# Nanobody variants against a Geoalkalibacter HPt domain-containing protein

The nanobody covers a mostly helical surface of an HPt domain-containing protein from Geoalkalibacter. A patch of aliphatic side chains lies in the middle, with acidic residues on either side and a short loop at one edge. The structures and the changes in binding described here all come from computation, not from measurement.

Target sequence: MIDLKGALAALEGDRELLQDCLVLLMEDLPLRFEEMRACLAAADLNQVGRIAHTVKGSVAVVGAVSLKKAAIDLEAACEKGQVLEARERFADLWRQWEELCRFLNEENFI

Starting nanobody: EVQLLESGGGEVQPGGSLRLSCAASGFTVSTAYMSWYRQAPGKQREWVSTISRDGSTEYAESVKGRFTISRDNAKNTLYLQMSSLRAEDTAVYYCARITISRDGGEIFIVVDVWGQGTLVTVKP

Folding the sequences together gives this model.
């Protein structure tokens, strides 16, 4: 479960704005994850790192602290050239995102 | 062309009240997130209040309980009712429209339209 309290605080308690941002993230992030998966298969850690940086910024808008940390960890692994670590951090990031989407759907937040 | 025009600023004594208006043109205020910001001399512009599309409202801690944001959809106008005014409320007040931008594959929240501002002075 993602920290909705932190997400609401980042948007100064504006639930509707948070929902709008989350809808846009649900449209965009699957595309970013598929791009990262393809780049990881090609061992292009530079590109994975650049996409992770973009994901970090987008999840920060909604105050998703755990997702932001996962994106930071992935970005760092890419900067160090650590392919196996990058794969682990990517899988963790994607899993956390899917858990958030499931939670939001089950709670009818979106 | 989208425009925001504030009015209603002026001089007021401490403890007094004032109502600011923001006339919008080029869009309907109820379809947007509308905010008030303010900027005291030598300070950064700070958020004051937001009214969301569904009518829900949020306030900065420093004004909560004293200020009320509202809108009149028939007049396409945003309001800020200020009461119990204090010297620290002296500032230029700006009406703003908030949007979510998707630039460079990243999302972020921005003010896409600013008004010109209206001065509120709370005399000692």

Residues are numbered sequentially along each chain, not by an antibody scheme. At the start, the binder's Y33 in CDR1 and S52, R53 and D54 in CDR2 face the target's acidic D14, E16 and D20. CDR3 lays I100, I107 and I109 across the patch around target L17, C21, L24, L25 and V61, while its R102 pairs with target E27 and D28. Each candidate is built on the best sequence so far, the working design, and compared with it.

1. E58S+I107S changes two loops of the binder. E58 rests against target G13, while I107 covers target C21, L25, S58 and V61 and makes a backbone hydrogen bond to that serine. Predicted affinity is far lower, and the candidate cannot be placed reliably. Losing the isoleucine's hydrophobic surface is a likely cause, though the pair does not separate the two effects.

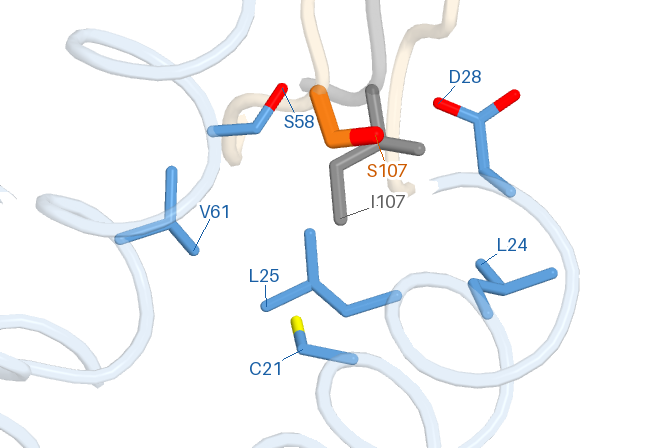
I107S near target C21, L25, S58 and V61, with the old side chain gray, the new one orange and target residues blue. Here and below, any dashes link polar atoms that lie close in one sampled model; only those that persist from model to model count as bonds in the text.

2. In Y33R+I109Y, the tyrosine being replaced lies on target E16 and L17, hydrogen bonding to D20 and the E16 backbone. The isoleucine touches target L11, L17, C21 and V61. The modelled interaction gets weaker, and the new geometry is uncertain. Arginine may be a poor substitute for the ring, or tyrosine may crowd the hydrophobic patch.

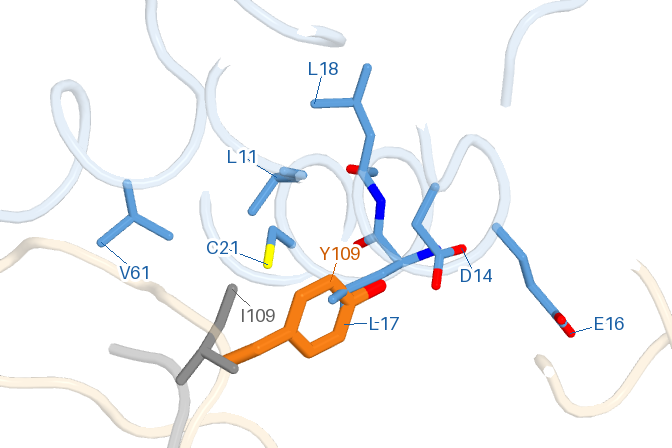
I109Y, overlaid on the earlier design's pose, near target L11, L17, C21 and V61.

3. E106L puts a hydrophobic side chain in place of a CDR3 glutamate that lies against target T54 and G57. This is expected to reduce affinity. No dependable arrangement of the complex emerges, and since the glutamate has no salt bridge to lose, its contacts offer no clear explanation.

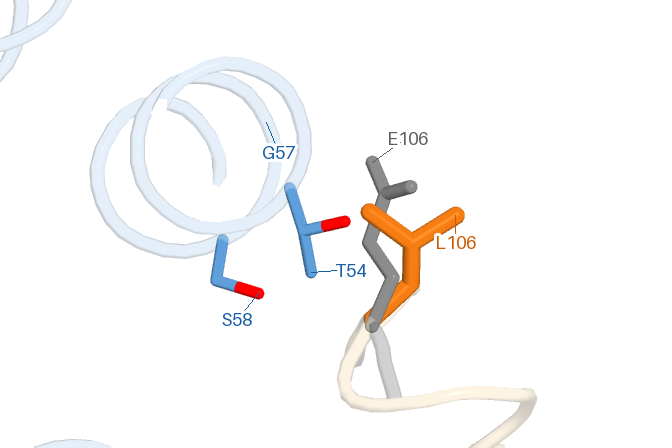
E106L beside target T54, G57 and S58.

4. E106D keeps the charge next to target T54 and G57 but shortens the side chain by one methylene. The candidate underperforms badly in silico, with no well-defined binding mode. Charge alone is evidently insufficient. Both aspartate and leucine branch earlier than glutamate, so reach or shape may be what matters here.

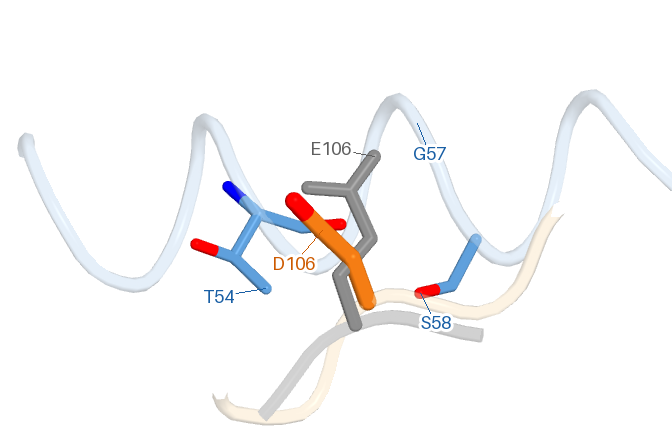
E106D beside target T54, G57 and S58.

5. R53T replaces the CDR2 arginine that forms salt bridges with target E16 and D20 and also meets E16 through packing and a backbone hydrogen bond. The mutation is predicted to be very harmful. The new contacts cannot be trusted, but a short, neutral threonine would presumably leave both carboxylates without this charged partner.

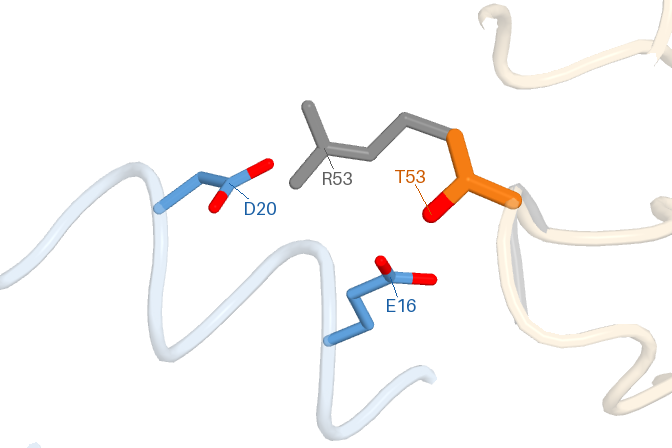
R53T, superposed on the earlier design's pose, with target E16 and D20.

6. D54G removes a binder carboxylate that sits against the like-charged target E16, at a position that also makes a backbone hydrogen bond to it. Predicted affinity is about the same, so the starting sequence remains the working design. Glycine keeps the backbone bond, but binder R53 loses its salt bridge to target E16. Relief of repulsion may be offset by lost contact.

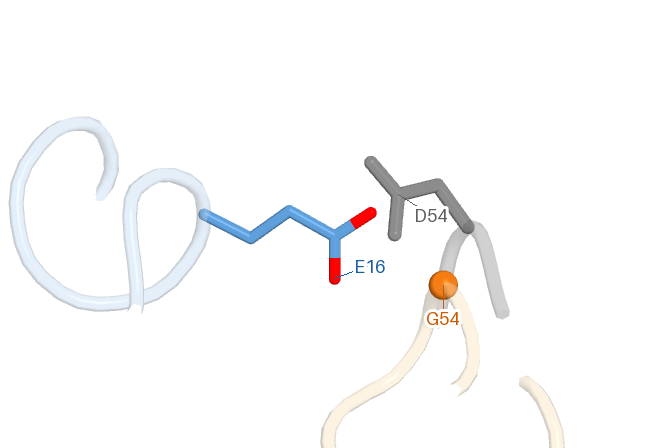
D54G next to target E16.

7. D54L+E58N removes two acids from CDR2, the one beside target E16 and the one resting on target G13. The modelled interaction gets stronger, and both mutations enter the working design. L54 keeps the packing and backbone bond with target E16, N58 only grazes the target loop, and binder S52 moves its hydrogen bond from target D14 to E16. Shedding negative charge near an acidic surface while preserving packing plausibly helps, but neither mutation can be credited alone.

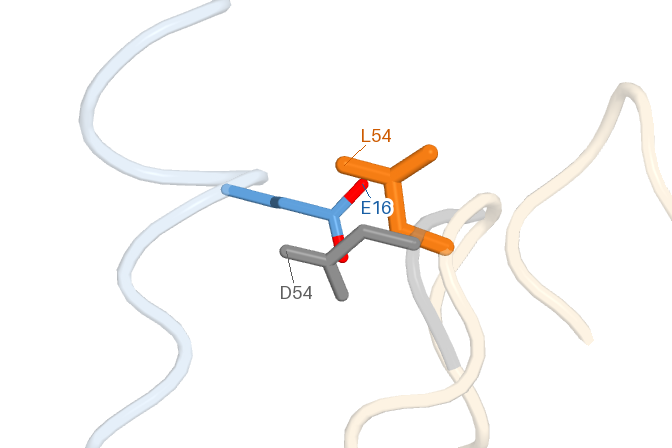
D54L next to target E16.

8. G105D adds an acidic side chain to a CDR3 glycine that only skims target R32, T54 and S58. This is expected to reduce affinity sharply, and the nanobody's placement becomes doubtful. The nearby target arginine apparently offers no rescue; the loop may need the small size or backbone freedom of glycine.

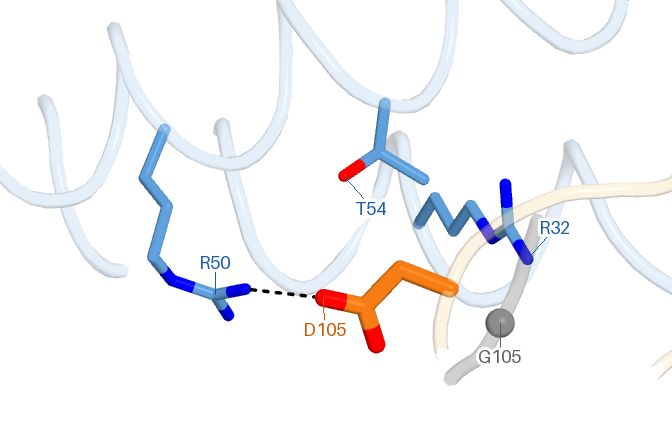
G105D with target R32, R50 and T54.

9. S52K+R53Y moves the positive charge of CDR2 back one position. In the working design, S52 touches and hydrogen bonds to target E16, and R53 pairs with target D20. Predicted affinity is much lower, with no convincing model of the complex. Tyrosine cannot make the salt bridge and lysine may not fit where serine does, so either could be responsible.

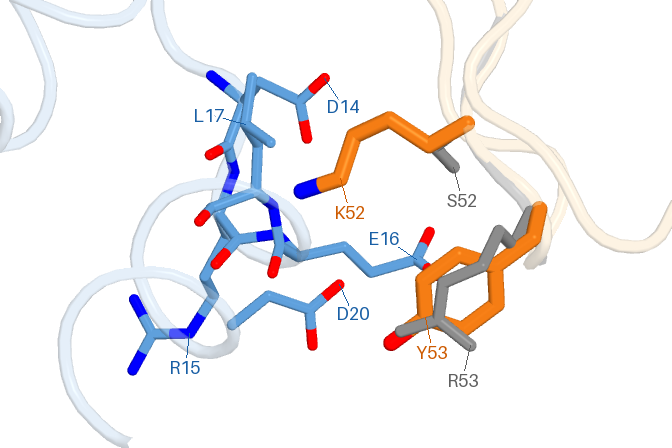
S52K+R53Y, overlaid on the earlier design's pose, near target D14, E16 and D20.

10. Y33K exchanges the CDR1 ring for a flexible cation. The tyrosine lies over target E16 and L17 and hydrogen bonds to both their backbones and to D20. The candidate underperforms in silico. Lysine still touches target L17 and gains a salt bridge with D14, but that ion pair seems a poor trade for the tyrosine's hydrogen bond network.

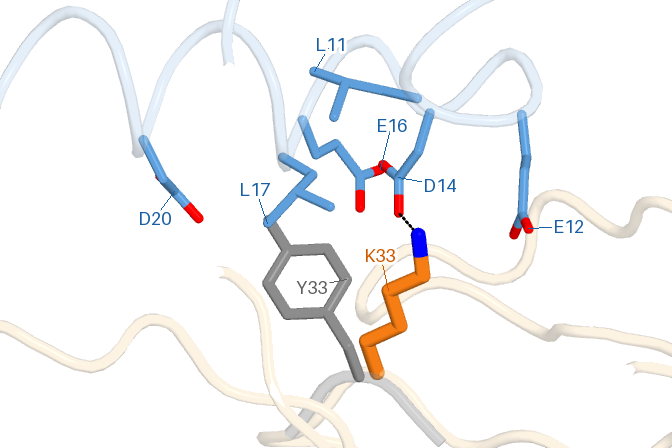
Y33K among target D14, E16, L17 and D20.

11. R53E reverses the charge of the binder residue paired with target D20. The modelled interaction gets much weaker. The salt bridge is gone, the new glutamate sits close to target E16, and binder L54 loses its backbone bond to that residue. Repulsion probably compounds the loss of attraction, in keeping with the threonine result.

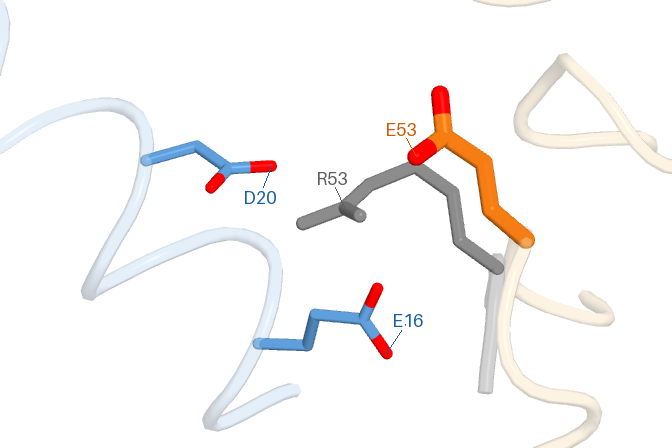
R53E facing target E16 and D20.

12. S56K introduces a positive charge at a CDR2 serine that has only marginal contact with target E16. It is predicted to be strongly harmful. No reliable binding geometry is found, and the serine's slight contact does not explain so large an effect. An acidic neighbourhood is no guarantee that an added lysine will help.

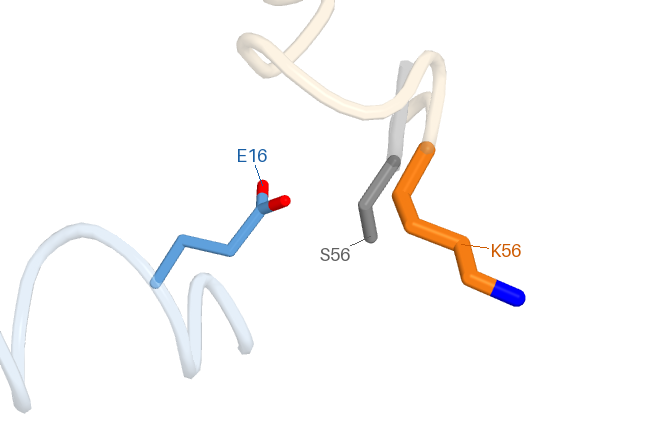
S56K near target E16.

13. F108S swaps a large aromatic side chain in CDR3 for a small polar one. The phenylalanine, between binder I107 and I109, just brushes target V61. This candidate outperforms the working design in silico and takes its place. Serine makes equally little contact, so the interface does not account for the gain. A polar residue may simply suit this part of the loop better.

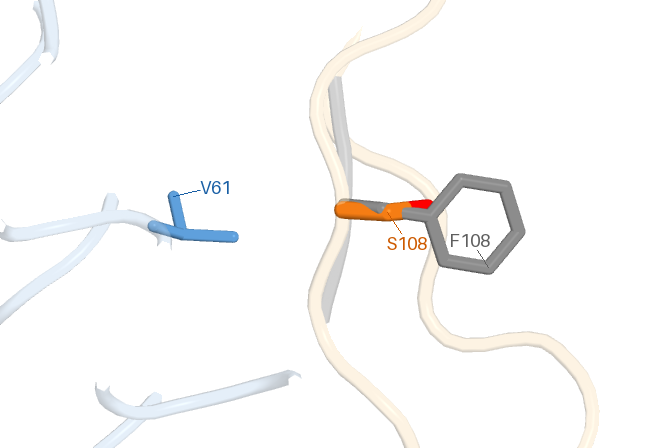
F108S near target V61.

14. R53K keeps the positive charge where the arginine, in the current model, leans on target E16 and bridges to both E16 and D20. The mutation is expected to enhance affinity and is carried forward. Lysine retains only the salt bridge to target D20, so added contact is not the explanation. Together, the variants here suggest that a cation able to reach that aspartate matters more than the guanidinium group itself.

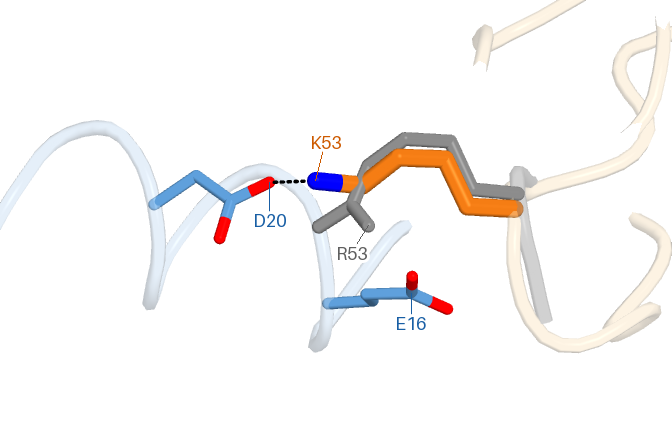
R53K facing target E16 and D20.

15. Y33T retains a hydroxyl on a much shorter side chain. The tyrosine now lies across target D14, E16, L17 and D20, with its hydrogen bonds as before. Predicted affinity is lower. Threonine makes just a hydrogen bond to target D14, and binder L54 loses its backbone bond to target E16. Like lysine, it seems unable to supply both the ring's surface and its distant hydroxyl.

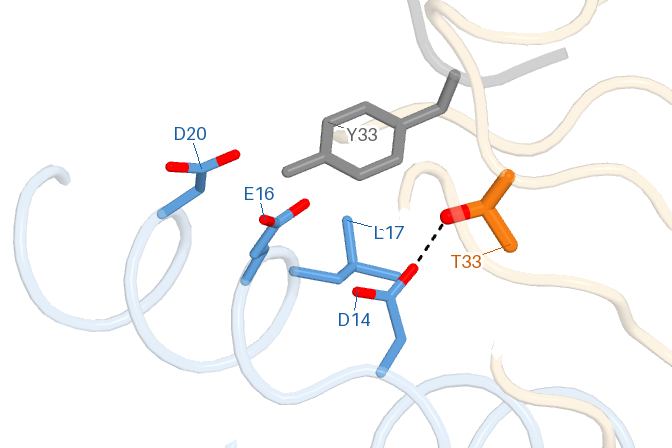
Y33T among target D14, E16, L17 and D20.

16. S52N places an amide at the CDR2 serine that touches and hydrogen bonds to target E16. The modelled interaction gets weaker. Yet asparagine contacts and hydrogen bonds to both target D14 and E16, so the contacts alone would suggest the opposite. The larger polar group may cost more in desolvation or strain than it returns.

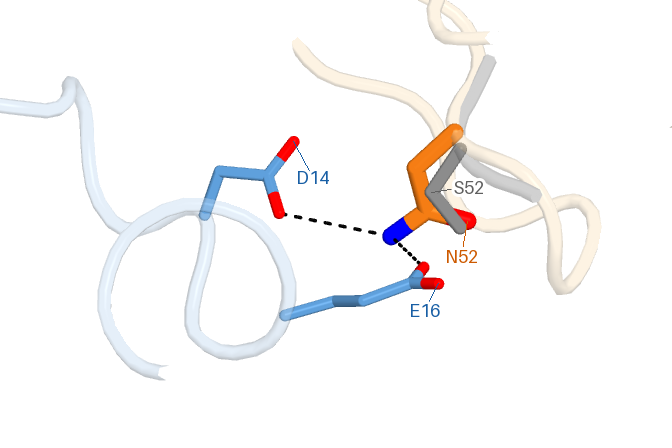
S52N beside target D14 and E16.

17. G105Y puts an aromatic ring on the CDR3 glycine lying at the fringe of target R32, T54 and S58. The mutation is predicted to be harmful. Tyrosine does settle against target R32, but with two very different side chains both unfavorable here, a conformational or steric need for glycine is a reasonable inference.

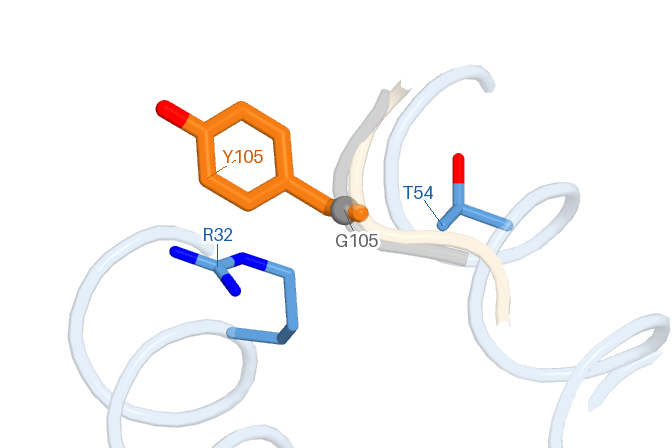
G105Y with target R32 and T54.

18. I107G strips the side chain from a CDR3 residue that now sits on target L24, L25 and S58, with a backbone hydrogen bond to the serine. Predicted affinity is far lower, and the complex has no trustworthy orientation. This single mutation points to a need for hydrophobic bulk, although glycine could also loosen the loop.

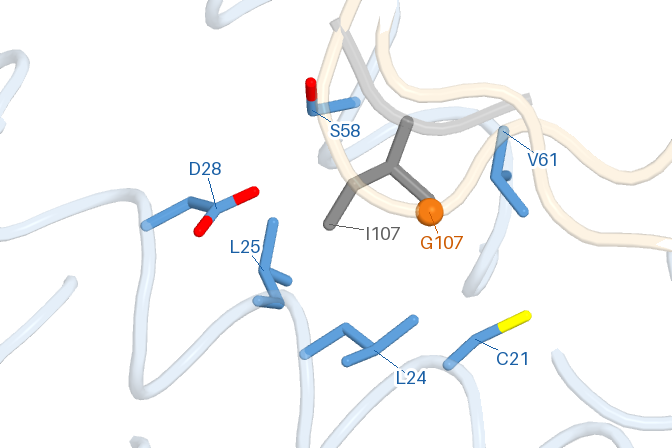
I107G, superposed on the earlier design's pose, near target C21, L24, L25, S58 and V61.

19. I107L changes only the branching of the side chain against target L24, L25 and S58. It is predicted to be harmless but brings no clear gain, and the working design keeps isoleucine. Leucine preserves those contacts and the backbone bond while also reaching target C21 and V61. The patch appears to accept either shape, provided the aliphatic volume is there.

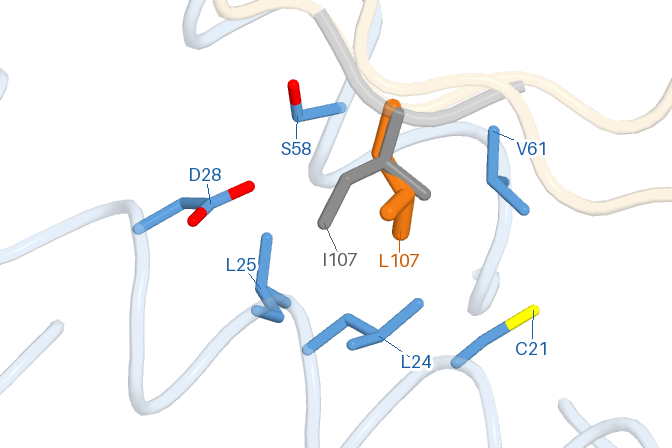
I107L near target C21, L24, L25, S58 and V61.

The best design overall is candidate 14, which carries R53K+D54L+E58N+F108S relative to the start. Its predicted affinity is far higher than that of the starting nanobody, and its interface is modelled with confidence.

Final nanobody: EVQLLESGGGEVQPGGSLRLSCAASGFTVSTAYMSWYRQAPGKQREWVSTISKLGSTNYAESVKGRFTISRDNAKNTLYLQMSSLRAEDTAVYYCARITISRDGGEISIVVDVWGQGTLVTVKP

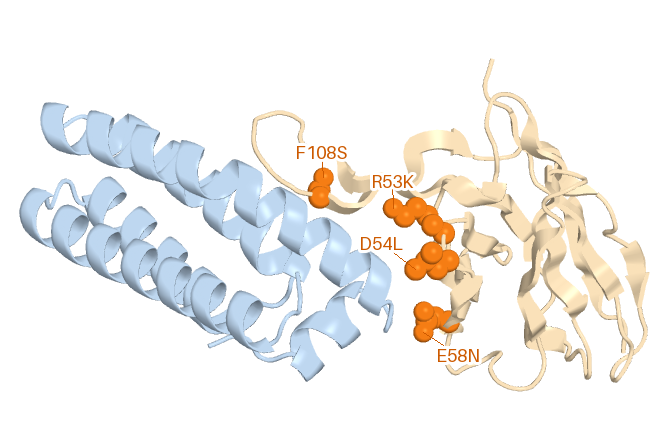
The whole final complex, with the target pale blue, the binder pale orange and the side chains that differ from the start as orange spheres.

Against the target's acidic D14, E16 and D20, the predictions favor a binder with tyrosine at 33 for packing and hydrogen bonds, a small serine at 52, and a cation at 53, with lysine ahead of arginine. They also favor neutral leucine and asparagine at binder positions 54 and 58 over two acids, a preference seen only for the pair. Positive charge needs the proper location, since lysine at binder position 33 or 56 lowers predicted affinity.

Over the target's hydrophobic patch, the predictions favor isoleucine or leucine at binder position 107, in a loop with glycine at 105, glutamate at 106 and serine rather than phenylalanine at 108. Binder I100 and I109 cover more of the patch, and R102 pairs with target E27 and D28, though none of these three is mutated on its own. The changes to avoid in the binder are removing or reversing the charge at 53, giving up the ring at 33, enlarging 52 or 105, shortening 106, and taking hydrophobic bulk away from 107.